Designing a minibinder against a Staphylococcus SRPBCC domain-containing protein

The target is an SRPBCC domain-containing protein from Staphylococcus, possibly one domain of a longer chain. The site spans strands, helices and loops, and mixes aromatic side chains with polar and charged ones.

Target sequence: MEVKYLKGEQGITQNVIQHIDATTDQVFPYLSTTEGIQQWFPQLSFKDQEVGGTVVFNMEDTRQEMEITHYEPNKVVGFTWDKGTVKFVLAEIQGATQITLEEHLPHEFPHIAADFTGWQFHMKSIQQLVEKGSPLDQQNYNFDEVTNEIKNQLDL

Starting binder sequence: MEEERDEDEEEEERRELFFDAYILLLRIDSRKGGDEGAYKLLDLFLENWNNPEIARRILEEITKFLER

Here is the predicted structure of the unmutated complex.
């Protein structure tokens, strides 16, 4: 897994690049359907599967709605993330998938480093889920250590 | 007049707190054996998330608990 950061005038972007030993049509449903996304992100569901449609974020009796910003079957899906955005771009390389998560958070987004950490965890979990059949165990991920490394690297 | 406030500002504050709570959930889950006290505080947040003043205090207590 490779991570690249870009500090810009409007906010900070992370690009998380992962390789998955599966085709794009095998990977894409894990990112674009309720049945797929809930295997690694249980709180999310899709009401729609098109630009301008809705992804729902539920925690028990509370919910937030996010707008789908990008949708091309087997190629791209993206949605709003509070005041920021997340977008998955798939490229097929010799029968495998290069998946890139682009997350952009405005400078005023609270806890940028921690949010970046969460999505890096998800990217590792997606790879393991697709390749091995189960998501990554969160107890095997040192969330605070990764967050502190990101804070130091980005001067946050 | 004292209770008049922008509904968009209040909803935005609740959305911010919701995303903060999600990040804390990931931190709690990443601890070996979890943390029953922290989970209970997170449940209390979710029961009170419609009251931003109370919800924010609960998130602050979770954060202090995780940083002990």
């Amino acid at each position: 897994m490779e991570v690249k950061y870009l500090k810009g005038e409007q906010g900070i972007t992370q690009n998380v690049i992962q390789h998955i030993d599966a085709t794009t049509d095998q990977v894409f449903p894990y990112l674009s359907t309720t049945e797929g996304i809930q295997q690694w992100f249980p709180q999310l569901s899709f009401k729609d599967q098109e630009v301008g449609g809705t992804v729902v974020f539920n925690m028990e009796d509370t919910r937030q709605e996010m707008e789908i910003t990008h949708y091309e079957p087997n190629k791209v899906v993206g949605f709003t993330w509070d005041k920021g955005t997340v977008k998955f771009v798939l490229a097929e390389i010799q029968g495998a998938t290069q998946i890139t998560l682009e997350e952009h958070l405005p400078h005023e987004f609270p806890h940028i480093a921690a949010d970046f950490t969460g999505w890096q965890f998800h990217m590792k979990s997606i790879q393991q889920l697709v390749e091995k059949g189960s998501p990554l165990d969160q107890q095997n991920y040192n969330f605070d250590e990764v967050t502190n490394e990101i804070k130091n690297q980005l001067d946050l | 007049m004292e209770e008049e406030r922008d509904e968009d500002e209040e909803e935005e504050e609740r959305r911010e707190l919701f995303f903060d709570a999600y990040i804390l959930l990931l931190r709690i889950d990443s601890r070996k054996g979890g943390d029953e006290g922290a989970y209970k505080l997170l449940d209390l947040f979710l029961e009170n998330w419609n009251n931003p003043e109370i919800a924010r205090r609960i998130l602050e207590e979770i954060t202090k608990f995780l940083e002990r």

The 68-residue binder meets the site mainly through its first helix. No experimental measurements are used here: structures and binding outcomes are both computational predictions. Each design is made from the best one so far, called the parent, and compared with it. Substitutions are always in the binder, and target residues are marked as such.

R27→Y + S30→T changes two positions in helix 1. R27 rests on target F143 and forms a salt bridge with target D144, while S30 only grazes the nearby surface. Checked in silico, the pair looks like a large downgrade. The binder can no longer be placed reliably. Losing the salt bridge is a plausible cause, but the two effects cannot be separated.

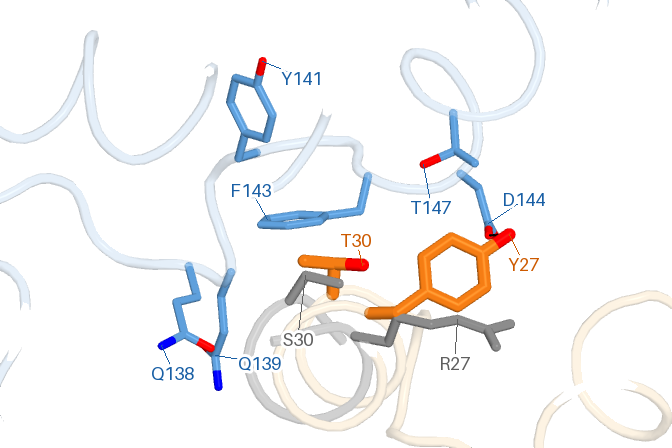
R27→Y + S30→T near target Q138, Y141, F143 and D144, with old side chains in gray, new ones in orange and target residues in blue. Throughout, dashed lines are the polar contacts of just the one model drawn; a bond that most other predictions lack is treated as absent in the text.

L26→M replaces a helix 1 leucine that touches target F143. With it, the modelled complex seems more tightly bound, and this design becomes the parent. M26 keeps that contact, reaches target G118 and F121, and makes a backbone hydrogen bond to target Q138. A longer, unbranched nonpolar side chain probably follows this surface better.

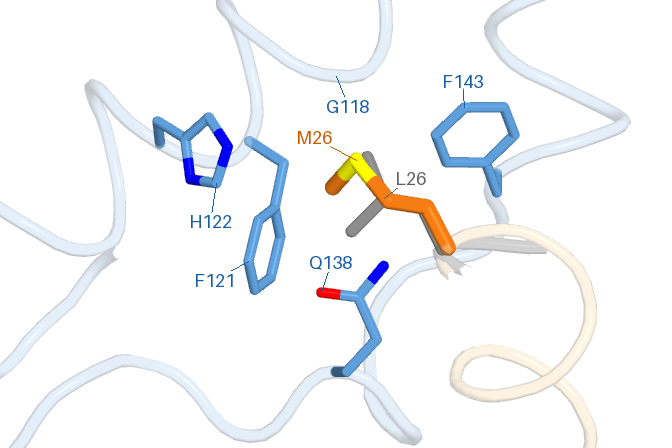
L26→M among target G118, F121, Q138 and F143.

R15→P + L25→R alters an arginine lying against target Q64 and D82 and a leucine that skims target Q43 and M59. The predicted outcome for engagement of the target is a large loss, and no dependable binding arrangement emerges. Proline probably disrupts helix 1, though the new charge at position 25 may also contribute.

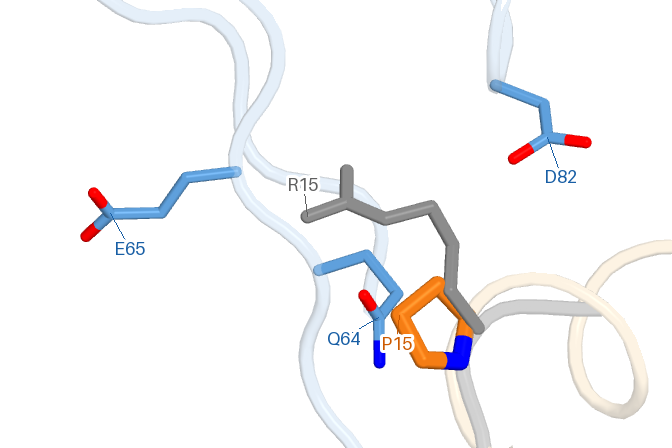
R15→P beside target Q64, E65 and D82.

F18→Y + R27→D affects both sides of the site. F18 lies across target F57, N58, M59, T62, R63 and Q64, and R27 meets target F143 and D144. In silico, this looks much worse than the parent, and the binder's position becomes uncertain. Aspartate could repel target D144, and the tyrosine hydroxyl may not fit against the strands.

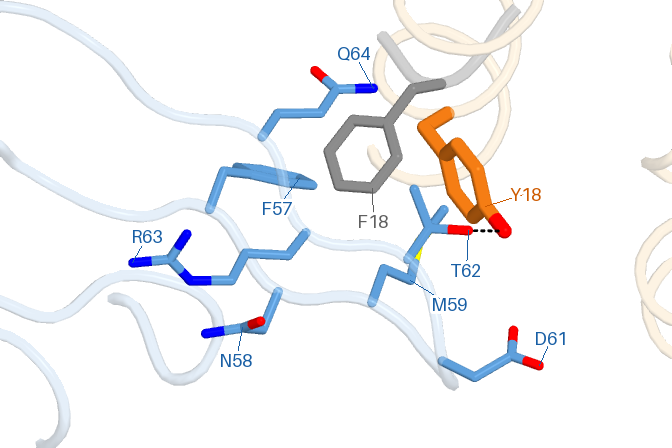
F18→Y against target F57, M59, T62 and Q64.

E16→R reverses the charge of a helix 1 residue that, in the parent, forms a salt bridge with target K83. The complex is predicted to be more loosely bound. R16 loses the bridge and only brushes target D82 and P110. A positive charge so near the target's lysine is probably unfavorable.

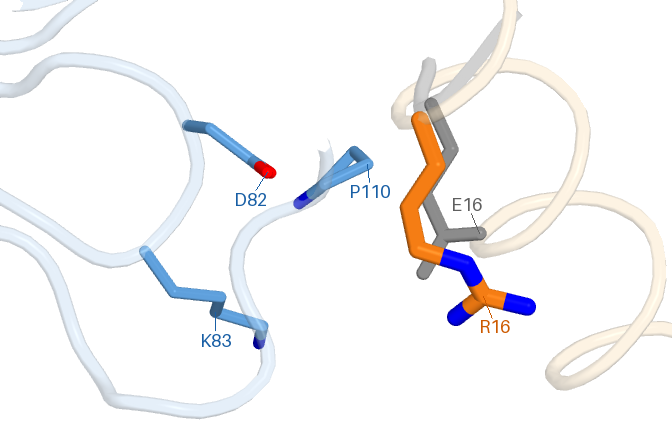
E16→R near target D82, K83 and P110.

D29→E lengthens an acidic side chain that touches target Q138 from late in helix 1. Computed engagement is essentially unchanged, so the parent stays. E29 makes the same contact, which suggests that the extra methylene finds nothing new to reach.

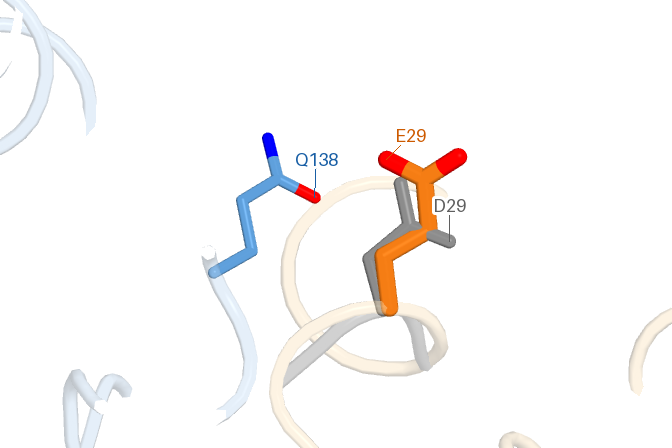
D29→E beside target Q138.

F19→I removes a helix 1 ring that sits against target F57, Q64, W81 and D82. The calculation shows a large downgrade, with no trustworthy placement of the binder. The shorter, branched isoleucine probably cannot match the broad face that phenylalanine offers the target's aromatic rings.

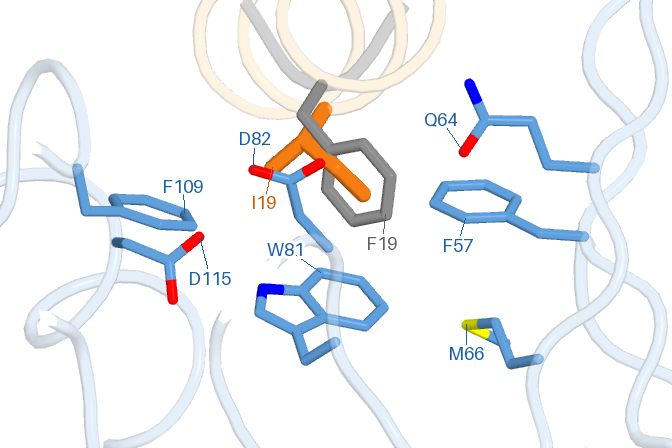
F19→I among target F57, Q64, W81 and D82.

L46→M changes a helix 2 residue in contact with target E60. The modelled complex seems about as tightly bound as before, and the substitution is not kept. M46 touches target M59 as well as E60, but either nonpolar side chain appears adequate here.

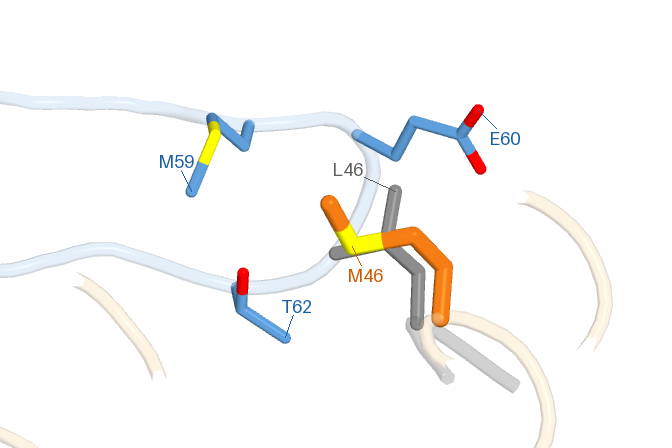
L46→M near target M59, E60 and T62.

M26→P + G34→A replaces the methionine that meets target G118, F121, Q138 and F143, along with a loop glycine just within reach of target Q139. The predicted result is a large loss of engagement. P26 retains only target F143, and A34 has no lasting contact. The binder shifts, gaining contacts with target F109 and H111 while losing some with target N58, R63 and K83. Proline probably distorts the helix as well as shortening the side chain, although its effect is not isolated.

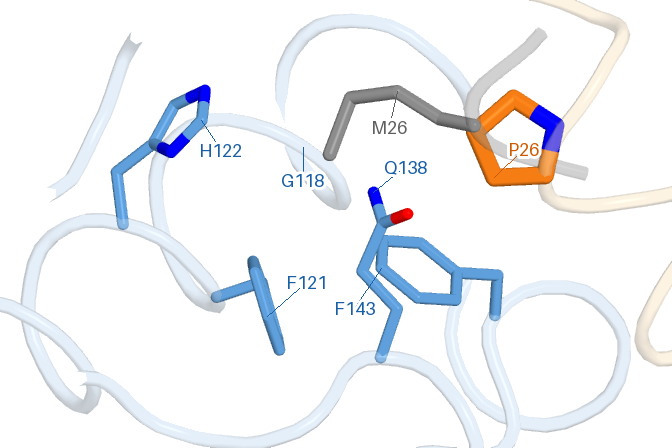
M26→P among target G118, F121, Q138 and F143.

E12→T + F18→Q changes a helix 1 glutamate that pairs with target K83 and the ring that covers the target's strands around F57 and Q64. Checked in silico, it looks like a downgrade. T12 loses touch with the target. Q18 hydrogen-bonds to target T62, Q64 and the backbone of F57, but no longer reaches target N58, M59 or R63. The new bonds apparently do not repay the combined loss of ring and salt bridge.

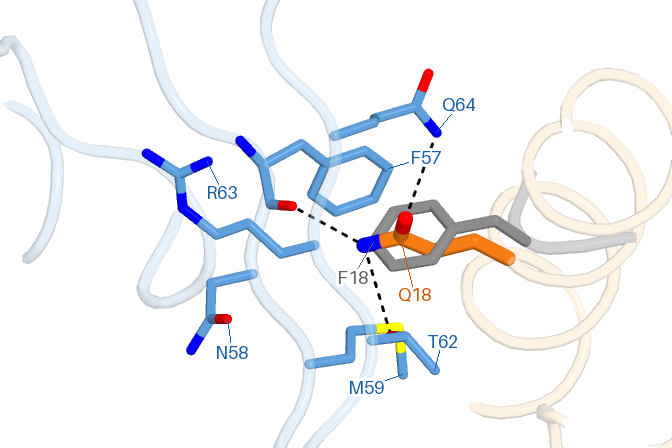
F18→Q against target F57, T62 and Q64.

F18→V + L25→F shrinks that same strand-covering residue and enlarges the leucine at the edge of target Q43 and M59. The modelled complex seems far more loosely bound. V18 reaches only target F57 and T62, F25 finds no stable contact, and binder M26 loses its hydrogen bond to target Q138. Valine is probably too small for the patch, though the ring at position 25 could be harmful too.

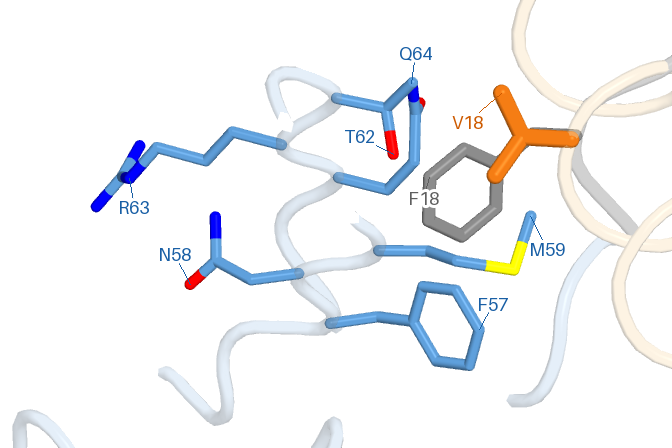
F18→V against target F57, M59, T62 and Q64.

I23→L moves the branch point of a helix 1 side chain resting on target A114 and D115. The predicted outcome is no real change, and the parent is retained. L23 touches the same residues, so either shape seems to fit. Meanwhile, binder E16 trades its salt bridge with target K83 for contact with target P110, suggesting that this bridge is dispensable.

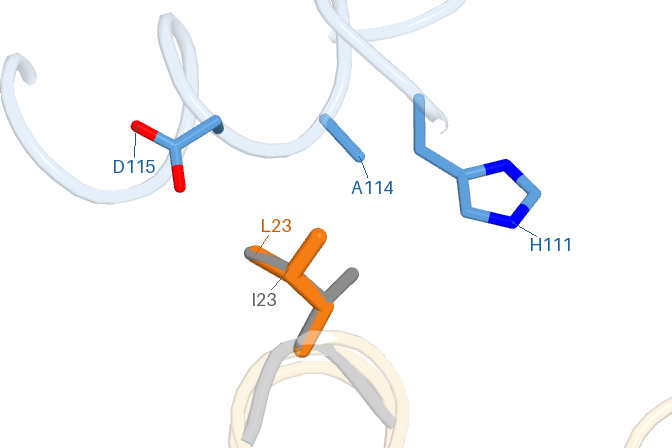
I23→L beside target H111, A114 and D115.

E4→G + F65→E alters a loop residue near the N terminus and a residue in helix 3, neither in steady contact with the target. In silico, this looks like an upgrade, and it becomes the parent. The new residues make no steady contact either, so the interface does not explain the gain, and neither substitution can be credited alone.

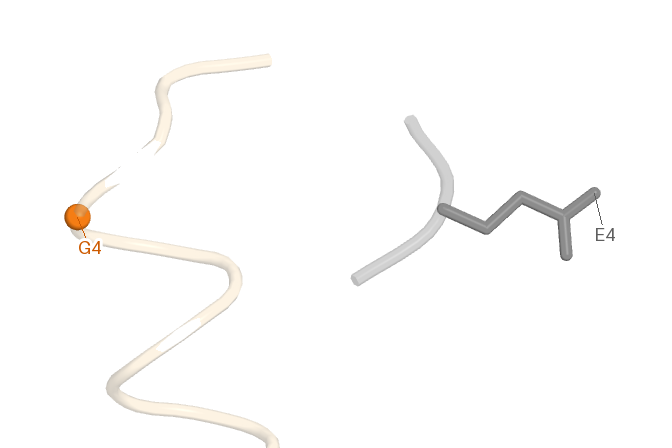
E4→G, with the old binder laid onto the new pose and no target residue close enough to draw.

M26→K + R31→Q puts a charge where methionine meets target G118, F121, Q138 and F143, and removes one from a loop residue grazing target Q139. The complex is predicted to be more loosely bound. K26 still touches target F121 and F143 and hydrogen-bonds to target Q138, but loses target G118. Q31 remains marginal, and binder S30 gains hydrogen bonds to target Q138 and the backbone of Y141. The cost of holding a charge against a largely nonpolar patch may outweigh these bonds, although R31→Q could share the blame.

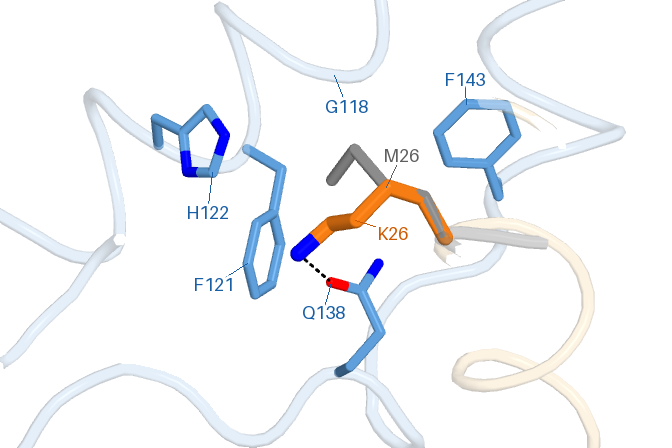
M26→K among target G118, F121, Q138 and F143.

L25→Y changes only the helix 1 leucine that lightly touches target Q43 and M59. Computed engagement falls sharply. Y25 has no persistent target contact, and losing so faint an interaction hardly explains the drop. Since the designs with arginine or phenylalanine here also fare badly, leucine may be supporting the binder's own fold.

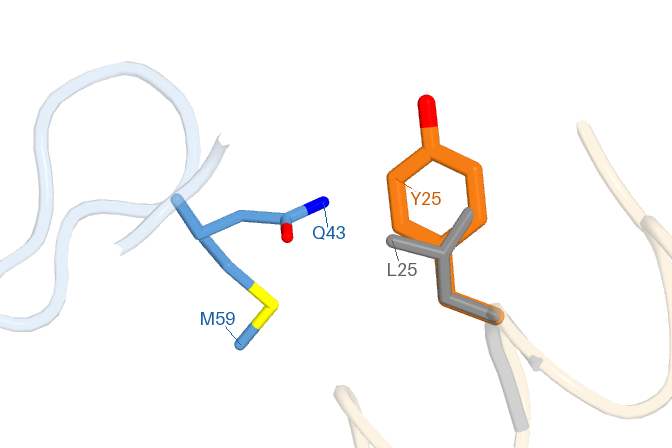
L25→Y near target Q43 and M59.

F18→Y + D29→F adds a hydroxyl to the ring on target F57, M59, T62, R63 and Q64, and replaces the aspartate beside target Q138. The calculation shows a large downgrade and leaves the binding geometry unresolved. Both designs containing Y18 behave this way, which casts suspicion on the hydroxyl, but each carries another substitution that could be responsible.

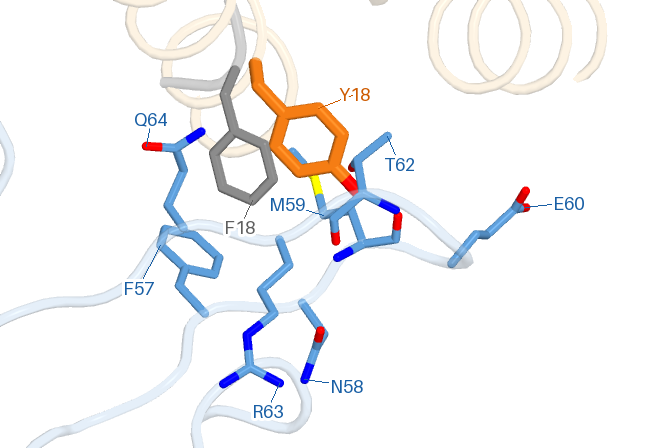
F18→Y near target F57, M59, T62 and Q64, with the variant laid onto the parent's pose.

D29→Q + D43→R replaces two aspartates, one touching target Q138 and one in helix 2 close to the like charge of target E60. The modelled complex seems more loosely bound. Q29 keeps its contact, while R43 only skims target E60 and forms no salt bridge. Removing an apparent repulsion brings no net benefit in this pair, and the contacts do not show why.

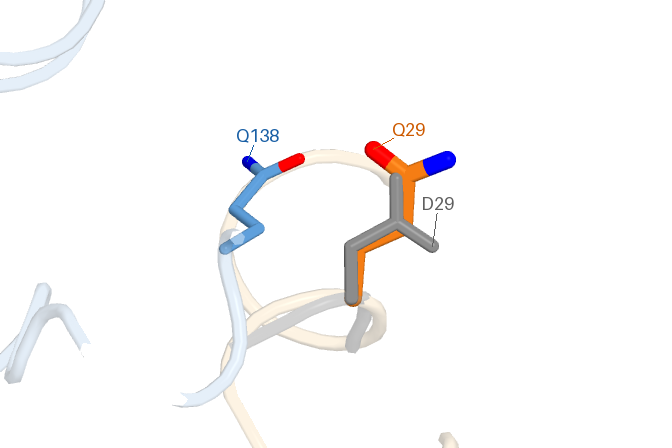
D29→Q beside target Q138.

D20→E extends a helix 1 aspartate that scarcely reaches target P110 and H111. The predicted outcome for engagement is about the same, so the parent stays. E20 settles against both loop residues, but that closer contact appears to be worth little by itself.

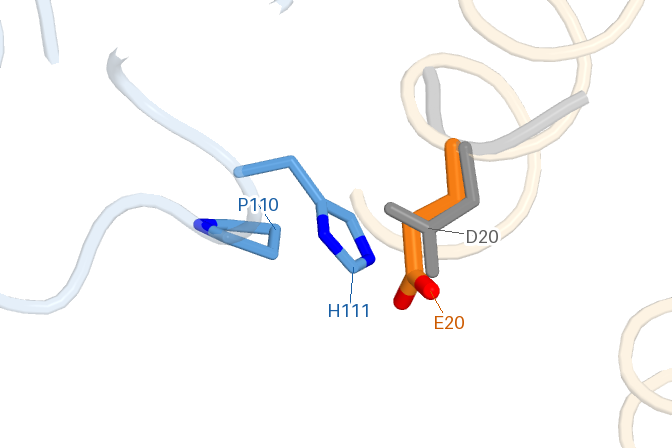
D20→E beside target P110 and H111.

D20→E + W49→L combines the same extension toward target P110 and H111 with replacement of a loop tryptophan that touches target T62. Checked in silico, the pair looks like an upgrade and is kept. E20 lies against both loop residues and now hydrogen-bonds to target H111. L49 still touches target T62, while binder M26 loses contact with target F121. Because D20→E alone makes little difference, the gain seems to depend on W49→L, either by itself or through a small adjustment that allows the new hydrogen bond.

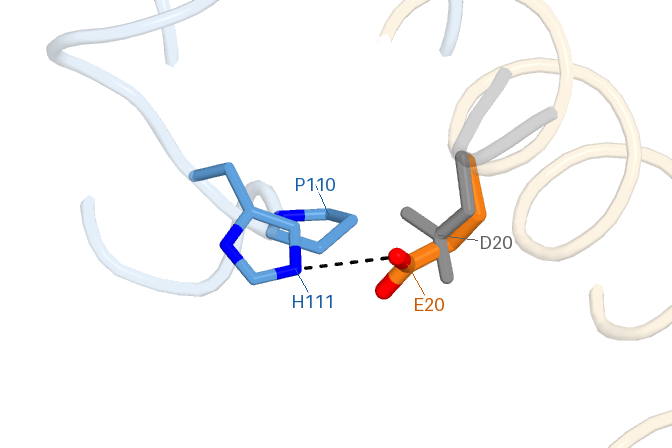
D20→E, in the design that also carries W49→L, beside target P110 and H111.

This design is the best overall, carrying E4→G + D20→E + L26→M + W49→L + F65→E. It is predicted to be a far better binder than the starting design, and its interface is modelled with confidence.

Final binder sequence: MEEGRDEDEEEEERRELFFEAYILLMRIDSRKGGDEGAYKLLDLFLENLNNPEIARRILEEITKELER

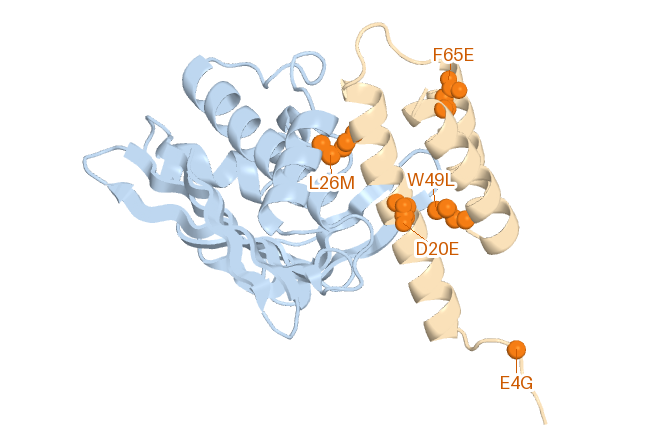
The whole final complex, with the target in pale blue, the binder in pale orange and side chains that differ from the start as orange spheres.

The predictions favor a binder that presents an unbroken helix with an aromatic and nonpolar center. Phenylalanine is preferred at position 18, across the target's strands, and at position 19, against target F57 and W81. Binder Y22 sits among target F41, F57, M59 and W81 and hydrogen-bonds to target H122, though no design tests an alternative. Position 23 accepts isoleucine or leucine, and position 26 does best with methionine reaching target G118 and F143.

Around that center, the favored design pairs binder E12 with target K83, R15 with target D82 and R27 with target D144, although none of these bridges is tested alone. Glutamate at position 20, next to target H111, is favored in combination with leucine at 49. Position 29 accepts either acidic residue, and position 46 accepts leucine or methionine.

The predictions argue against proline in helix 1, smaller or more polar replacements for the two interface phenylalanines, and positive charge at position 16 and probably 26. They also favor keeping binder L25, however little of the target it touches.